Q: The target is the sulfur carrier protein ThiS from Planctomycetaceae, and the binder is a nanobody. Residues are numbered sequentially along each chain.
Target sequence: MAELNAQQSPGEIVVTINSQERSLPVEMNLTQLIELLKLEPRYLAIELNGQVISRKLHATTRLTEGDVLEVVTLVGGG
Starting nanobody sequence: EVQLVESGGGVVQPGGSLRLSCVASRIIFSGNYGAWYRQTPGNQRDWLATILNSPGFEYADSVKGRFTVSRDNAKNTVYLQMNSLRPEDTALYYCRDFIGDYWGQGTLVTVSS

Predicted starting complex, target first:
């Protein structure tokens, strides 16, 4: 049951972004994640563990081991 | 096609020091979200230190106080300063970039009398 979530690498965490696992450094916040993914913050929405996180909270919202994110690009039809 | 290049490895005696460098060979994006690892034959890679754009660095307990990471953003280079080296520090040392999930080829450090 809980064998792979033991302490593997204290310097990194594993999160799920759009149903795909990704390793990230510890202490990362959502602003840094957006920068790492090379996305434009004005054209996306982020849901963290089922909760939408407004853009103004990105810099103060830190990721932790096992977090589940949905990142949705807000691309208009035209 | 992006390749991280580590350098600075070599042979030193116990108690000695080395400084390792890591730079991207074609596209510089290293140093903002990276890490240092090492590996000995037959074992998994050991995490040593993590680099964030801000606030800074985290270290594994096994190297805390002996190893220090630094960054030179003008050169897009990260460094690993290794002091008080021990024979068990003998390993192939790798840097990693989390942005593209790239690894370097490694630089060998041998600590032997």
């Amino acid at each position: 049951m809980a064998e792979l979530n033991a302490q593997q690498s204290p310097g990194e965490i594993v999160v799920t972004i759009n149903s795909q696992e990704r390793s990230l450094p510890v202490e990362m916040n959502l602003t840094q994640l957006i920068e790492l993914l090379k996305l434009e913050p004005r054209y996306l929405a982020i849901e963290l563990n089922g909760q939408v996180i407004s853009r103004k909270l990105h810099a103060t919202t830190r990721l932790t081991e096992g977090d589940v994110l949905e990142v949705v690009t807000l691309v208009g039809g035209g | 096609e992006v390749q991280l290049v580590e350098s600075g490895g070599g042979v030193v005696q116990p108690g000695g020091s080395l400084r390792l460098s890591c730079v991207a060979s074609r596209i510089i994006f290293s140093g903002n979200y990276g890490a240092w690892y090492r590996q000995t034959p037959g074992n998994q890679r050991d995490w040593l230190a993590t680099i964030l754009n801000s606030p800074g660095f985290e270290y594994a307990d096994s190297v805390k106080g002996r190893f220090t990471v630094s960054r030179d953003n003008a050169k897009n280079t990260v460094y690993l300063q290794m002091n008080s080296l021990r024979p068990e520090d003998t390993a192939l040392y790798y840097c990693r970039d989390f942005i593209g999930d790239y690894w370097g080829q490694g630089t060998l450090v041998t600590v032997s009398s």
Structures and binding effects alike are computed, not measured, and may be wrong. The first candidate pairs Thr50 to Ser, in the second binding loop (CDR2), with Phe98 to Thr, in the third (CDR3). Would it outcompete the starting design for the target?

A: No, it would plausibly lose; predicted binding is worse. Neither the start nor this candidate settles into a trustworthy modelled position on the target, so no contacts can explain the result. Ser is a slightly smaller hydroxyl side chain than Thr, while Thr98 gives up a large aromatic ring, perhaps the costlier change. The start remains the working design.

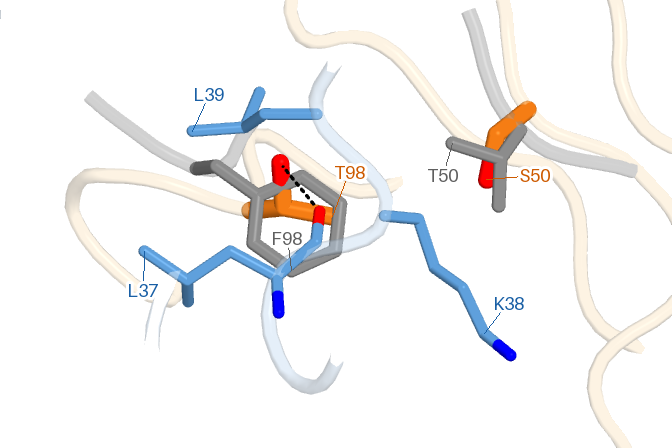
Phe98 to Thr and Thr50 to Ser near the target's Leu37, Lys38 and Leu39, with old side chains gray, new ones orange and target residues blue. Only one of the repeated predictions is pictured each time, with dashes for its possible hydrogen bonds; a bond that most other predictions lack is treated as absent in the text.

Q: Next, two mutations in the first binding loop (CDR1): Phe29 to Tyr and Tyr33 to Leu. Which direction does binding move?

A: Downward, by prediction. Tyr29 gains a hydroxyl; Leu33 stays greasy but loses both ring and hydroxyl. The models still place neither version reliably, so the blame can't be divided between the two. The working design is unchanged.

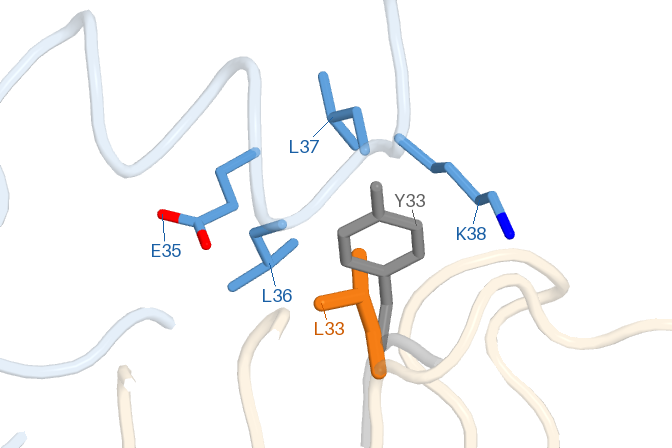
Tyr33 to Leu, with the old binder laid onto the new pose, near the target's Glu35, Leu36, Leu37 and Lys38.

Q: Is Tyr33 to Ile, combined with Ile99 to Trp in CDR3, an upgrade?

A: No, a predicted downgrade. The pair moves aromatic bulk from CDR1 to CDR3: position 33 loses its ring and position 99 acquires a much larger one. Without a dependable pose on either side, the contacts can't say which change hurts. Both are dropped.

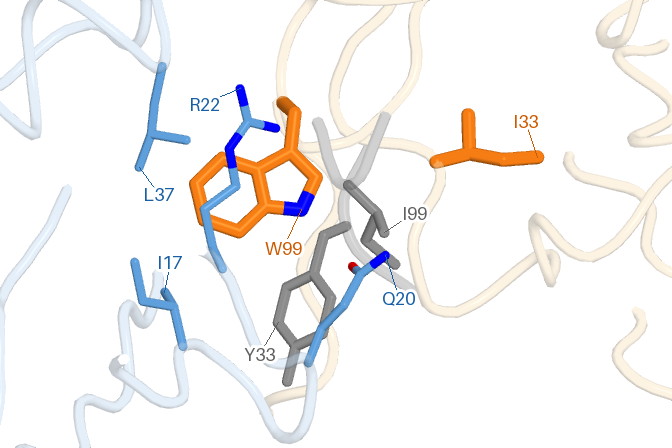
Ile99 to Trp and Tyr33 to Ile, with the old binder laid onto the new pose, near the target's Ile17, Gln20, Arg22 and Leu37.

Q: Would Tyr33 to Thr with Phe98 to Asp be a gain or a loss for binding to the target?

A: A loss, the predictions say. Two aromatic rings disappear at once, one replaced by a small polar group and the other by a negative charge. Losing that much greasy surface is a plausible reason, though the binding position remains unresolved. The start is still the working design.

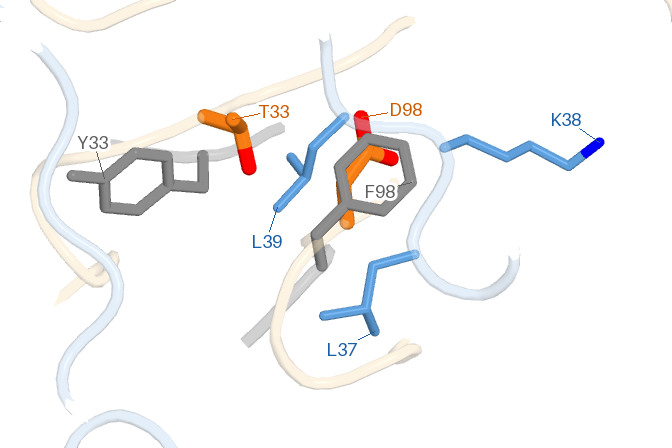
Phe98 to Asp and Tyr33 to Thr, with the old binder laid onto the new pose, near the target's Leu37, Lys38 and Leu39.

Q: How does a gentler pair look for binding: Tyr33 to Phe, with Asp101 to Glu in CDR3?

A: Poor; binding is predicted to deteriorate. Phe keeps the ring and drops only the hydroxyl, and Glu keeps the negative charge on a longer arm. With no reliable pose, nothing shows why such modest changes cost anything, or which one does. Neither is kept.

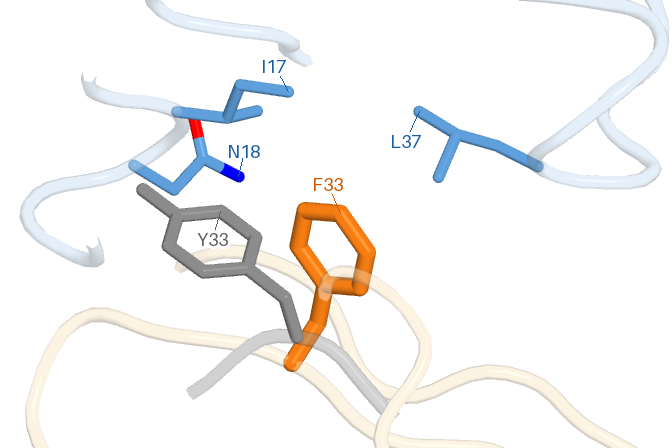
Tyr33 to Phe, with the old binder laid onto the new pose, near the target's Ile17, Asn18 and Leu37.

Q: Would a candidate with Asn32 to Asp in CDR1 and Pro55 to Gly in CDR2 outcompete the working design?

A: Plausibly not; it is predicted to bind worse. Asp32 brings in a negative charge, and Gly55 replaces a rigid residue with a flexible one. Either could matter, but the models offer no settled contacts to decide it. The start stays in place.

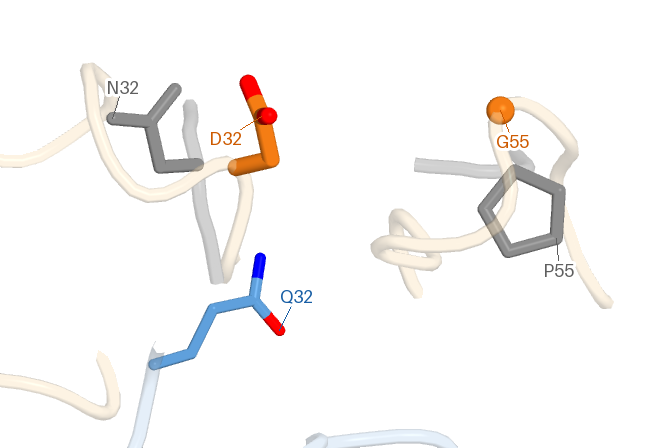
Asn32 to Asp and Pro55 to Gly, with the old binder laid onto the new pose, near the target's Gln32.

Q: Which direction does binding move with two neighbouring CDR3 mutations, Ile99 to Val and Gly100 to Tyr?

A: Upward, by prediction, and the complex now has a usable modelled pose. In it, Val99 hydrogen-bonds through its backbone to the target's Arg22, while Tyr100 only grazes the target's Lys38. Those contacts are too thin to explain the gain or to credit one mutation over the other. Both are carried forward in the working design.

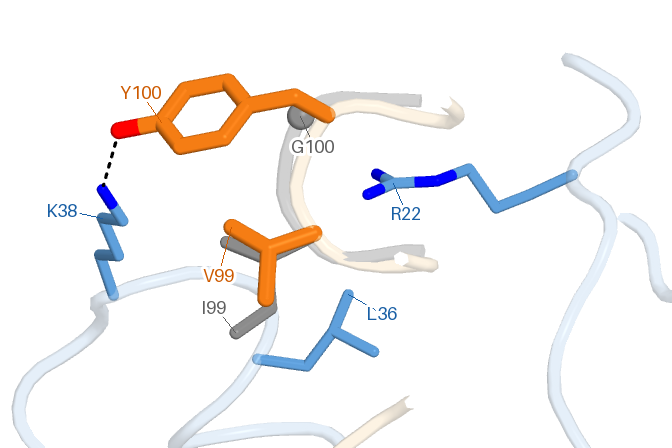
Ile99 to Val and Gly100 to Tyr near the target's Arg22, Leu36 and Lys38.

Q: Is Tyr33 to Lys, together with Phe98 to Tyr, an upgrade?

A: No, a steep downgrade in the predictions. In the working design, Tyr33 lies against the target's Met28, Gln32, Glu35 and Leu36 and hydrogen-bonds to Glu35. Phe98 nestles against the target's Glu12, Ser23, Leu24 and Pro25. With both replaced, the confident pose is gone. Lys33 could in principle attract Glu35, but it lacks the ring, which may be what counts. The pair is rejected.

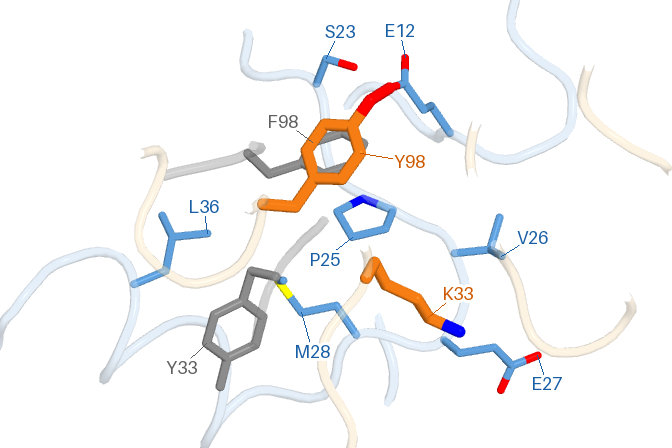
Phe98 to Tyr and Tyr33 to Lys near target residues including Glu12, Ser23, Pro25, Met28 and Leu36.

Q: Would Phe29 to Val with Tyr33 to Phe be a gain or a loss?

A: Neither one; predicted binding is about level. Position 29 has no steady contact with the target before or after. Phe33 keeps all four of Tyr33's packing partners and loses only the hydrogen bond to the target's Glu35, which suggests the ring matters more than the hydroxyl. With no improvement, the working design keeps Phe29 and Tyr33.

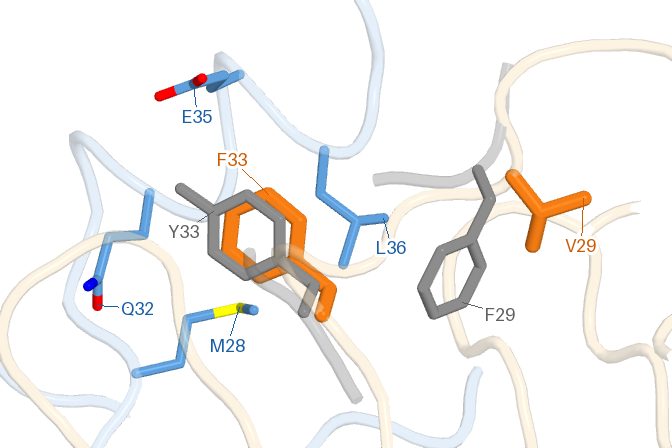
Tyr33 to Phe and Phe29 to Val near the target's Met28, Gln32, Glu35 and Leu36.

Q: How does Ile28 to Tyr in CDR1, with Asn53 to His in CDR2, look for binding?

A: Unremarkable, with predicted binding unchanged. Residue 28 makes no lasting contact either way. Asn53 hydrogen-bonds to the target's Glu35 and, through its backbone, to Gln32. His53 keeps the Glu35 bond and rests against that residue too, but gives up Gln32. That looks like an even trade, and the working design stands.

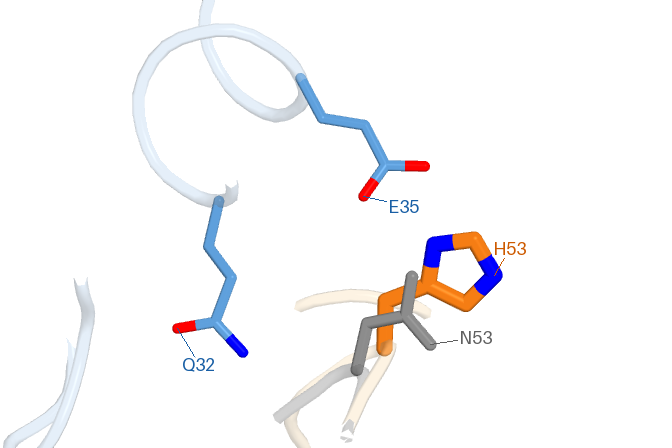
Asn53 to His near the target's Gln32 and Glu35.

Q: Would Tyr33 to Asn plus Leu52 to Met, in CDR2, outcompete the working design?

A: No, it would plausibly lose, and by a wide predicted margin. Tyr33 is the ring against Met28, Gln32, Glu35 and Leu36; Leu52 sits against the target's Pro25 and Glu27. The new pair has no dependable pose. Asn is small and polar, a poor stand-in for an aromatic ring, whereas Met remains greasy, but the two were not separated. Neither is adopted.

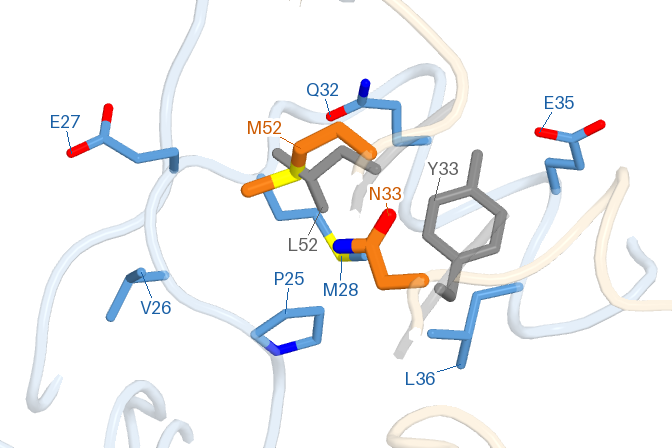
Tyr33 to Asn and Leu52 to Met, laid onto the earlier design's pose, near target residues including Pro25, Glu27, Met28, Glu35 and Leu36.

Q: Which direction does binding move with Ser54 to Gly in CDR2 and Phe98 to Val?

A: Sharply downward, according to the predictions. Ser54 reaches the target's Gln32 through its backbone, and Phe98 covers Glu12, Ser23, Leu24 and Pro25. The model no longer places the binder with confidence. Val98 is greasy but much smaller than Phe and has no ring, so it probably fills that site less well; Gly54's added flexibility could also contribute. The working design is unchanged.

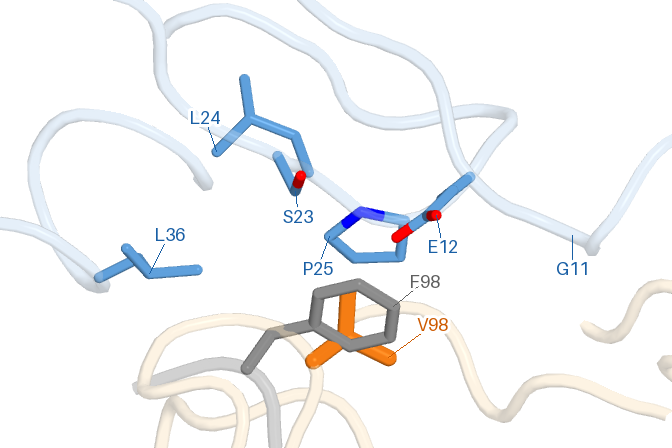
Phe98 to Val, laid onto the earlier design's pose, near target residues including Glu12, Ser23, Leu24 and Pro25.

Q: Is a CDR2 pair, Ser54 to Asp with Glu58 to Val, an upgrade?

A: Yes, a predicted upgrade. Asp54 keeps the backbone hydrogen bond to the target's Gln32. Val58 rests on the target's Glu27, as Glu58 did, but no longer sets one negative charge beside another, a likely benefit. The binder's framework residue Trp47 also comes to lie against the target's Ser9. The two mutations share the credit, and both join the working design.

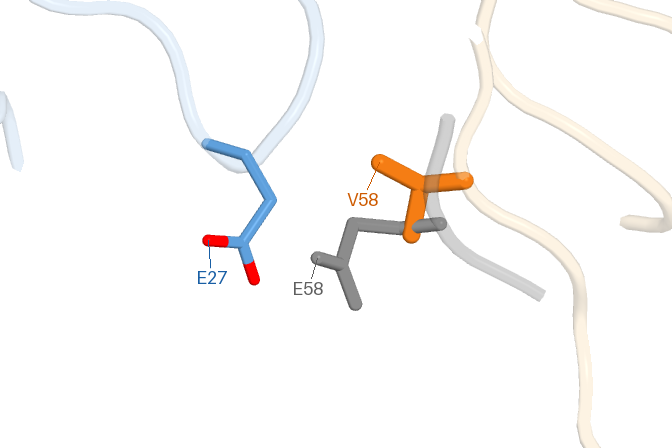
Glu58 to Val near the target's Glu27.

Q: Would Tyr33 to Phe, now with its CDR1 neighbour Gly34 to Ile, be a gain or a loss?

A: A gain, by prediction. Phe33 still packs on Gln32, Glu35 and Leu36, but loses Met28 and Tyr33's hydrogen bond to Glu35. The binder's Asn32 now makes a hydrogen bond to Glu35, which may compensate. Ile34 has no steady target contact, so any help from it would be indirect, and the pair can't be split. Phe33 and Ile34 enter the working design.

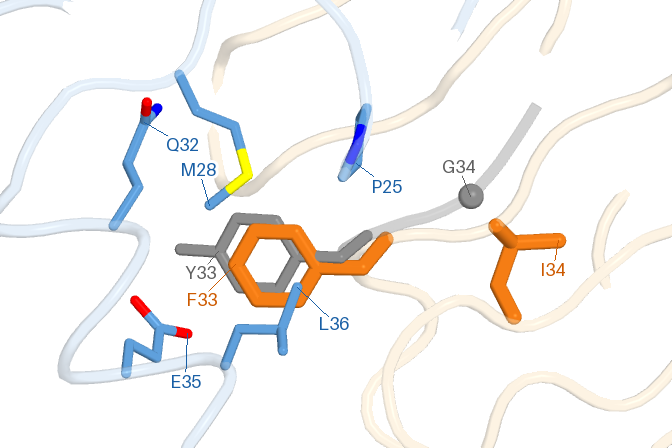
Tyr33 to Phe and Gly34 to Ile near the target's Pro25, Met28, Gln32, Glu35 and Leu36.

Q: How does Phe29 to Val with Gly56 to Met, in CDR2, look for binding?

A: Unremarkable; predicted binding holds steady. Residue 29 again stays clear of the target. Met56 adds a long greasy side chain where Gly had none, yet it makes only fleeting contact with the target's Glu27 and Gln32. Thr50 now leans on the target's Pro25, without visible profit. The working design keeps Phe29 and Gly56.

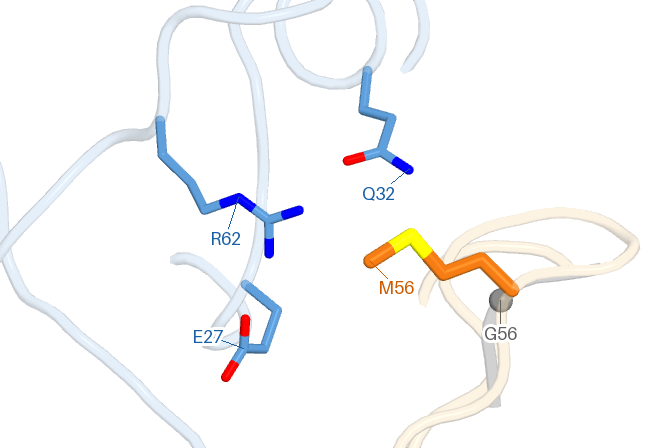
Gly56 to Met near the target's Glu27, Gln32 and Arg62.

Q: Would Phe29 to Val with Gly31 to Thr, also in CDR1, outcompete the working design?

A: No, it would plausibly lose. Thr31 gains a backbone hydrogen bond to the target's Lys38, Thr50 touches Pro25 and Val99 touches Leu36. In exchange, the hydrogen bonds from Asn32 to Glu35 and from Asn53 to Gln32 vanish, as does Phe98's contact with Ser23. Those losses may outweigh the gains in the prediction. Val29 was neutral in two other pairs, which points towards Thr31 without proving it. Both are left out.

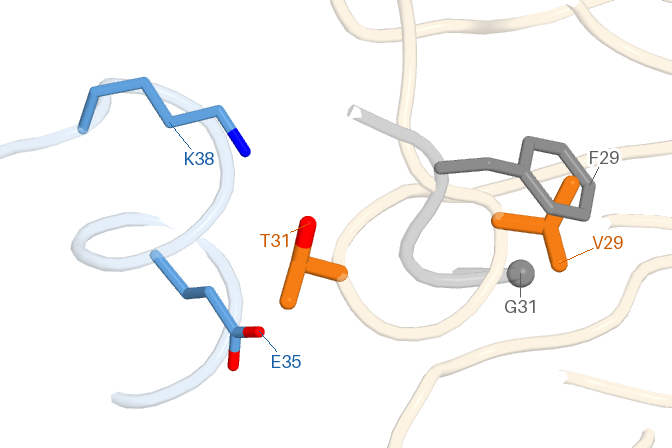
Gly31 to Thr and Phe29 to Val, with the old binder laid onto the new pose, near the target's Glu35 and Lys38.

Q: Which direction does binding move with Phe33 to Met and Phe98 to Arg?

A: Downward, and far, in the predictions. Phe33 packs on Gln32, Glu35 and Leu36; Phe98 covers Glu12, Ser23, Leu24 and Pro25, and its backbone hydrogen-bonds to Arg22. Replacing both rings leaves no trustworthy pose. Met is greasy but not aromatic, and Arg98 puts a charge beside Leu24 and Pro25, a likely mismatch. Neither mutation is kept.

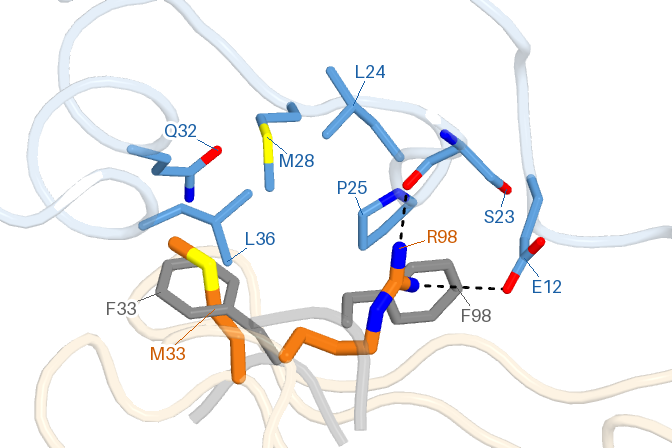
Phe98 to Arg and Phe33 to Met near target residues including Glu12, Leu24, Pro25, Gln32 and Leu36.

Q: What is the best design overall?

A: It is the working design with Phe33, Ile34, Asp54, Val58, Val99 and Tyr100. Its predicted binding is far better than the start's, and its modelled interface is moderately confident.
Final nanobody sequence: EVQLVESGGGVVQPGGSLRLSCVASRIIFSGNFIAWYRQTPGNQRDWLATILNDPGFVYADSVKGRFTVSRDNAKNTVYLQMNSLRPEDTALYYCRDFVYDYWGQGTLVTVSS

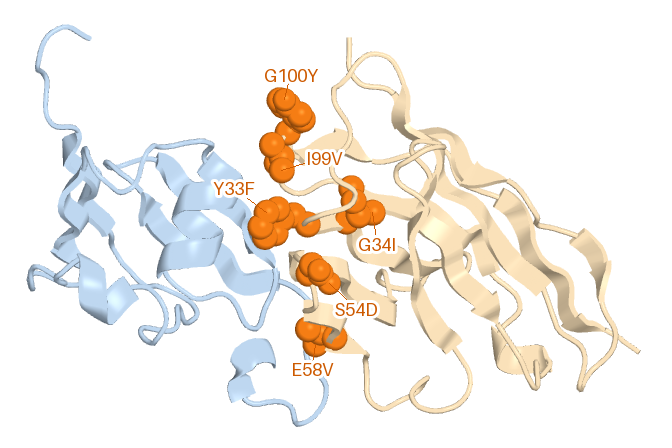
The whole final complex, with the target pale blue, the binder pale orange and the side chains that differ from the start shown as orange spheres.

Q: So what does this target want from a binder?

A: The predictions favor two aromatic anchors. Position 33 wants Phe or Tyr against the target's Gln32, Glu35 and Leu36. Candidates with Leu, Ile, Thr, Lys, Asn or Met there all lose, and even Phe loses in one early pair. Position 98 favors Phe against Glu12, Ser23, Leu24 and Pro25; Thr, Asp, Tyr, Val and Arg all appear in losing candidates. Every one of these came with a second mutation, so the pattern is suggestive, not proven.

Around the anchors, polar side chains suit the target's Gln32 and Glu35: Asn at 32, and Asn or His at 53. Greasy ones suit the edge: Leu52 on Pro25 and Glu27, Val58 on Glu27, and Trp47 on Ser9, Pro10, Gly11 and Val26. Arg96, never varied, forms a salt bridge with Glu12.

What to avoid, on these predictions, is trading either anchor for a small, charged or non-aromatic side chain. Extra negative charge facing Glu27 or Glu35 also looks unwise, though that rests on paired mutations. Thr at position 31 deserves caution, and new contacts alone don't guarantee a gain.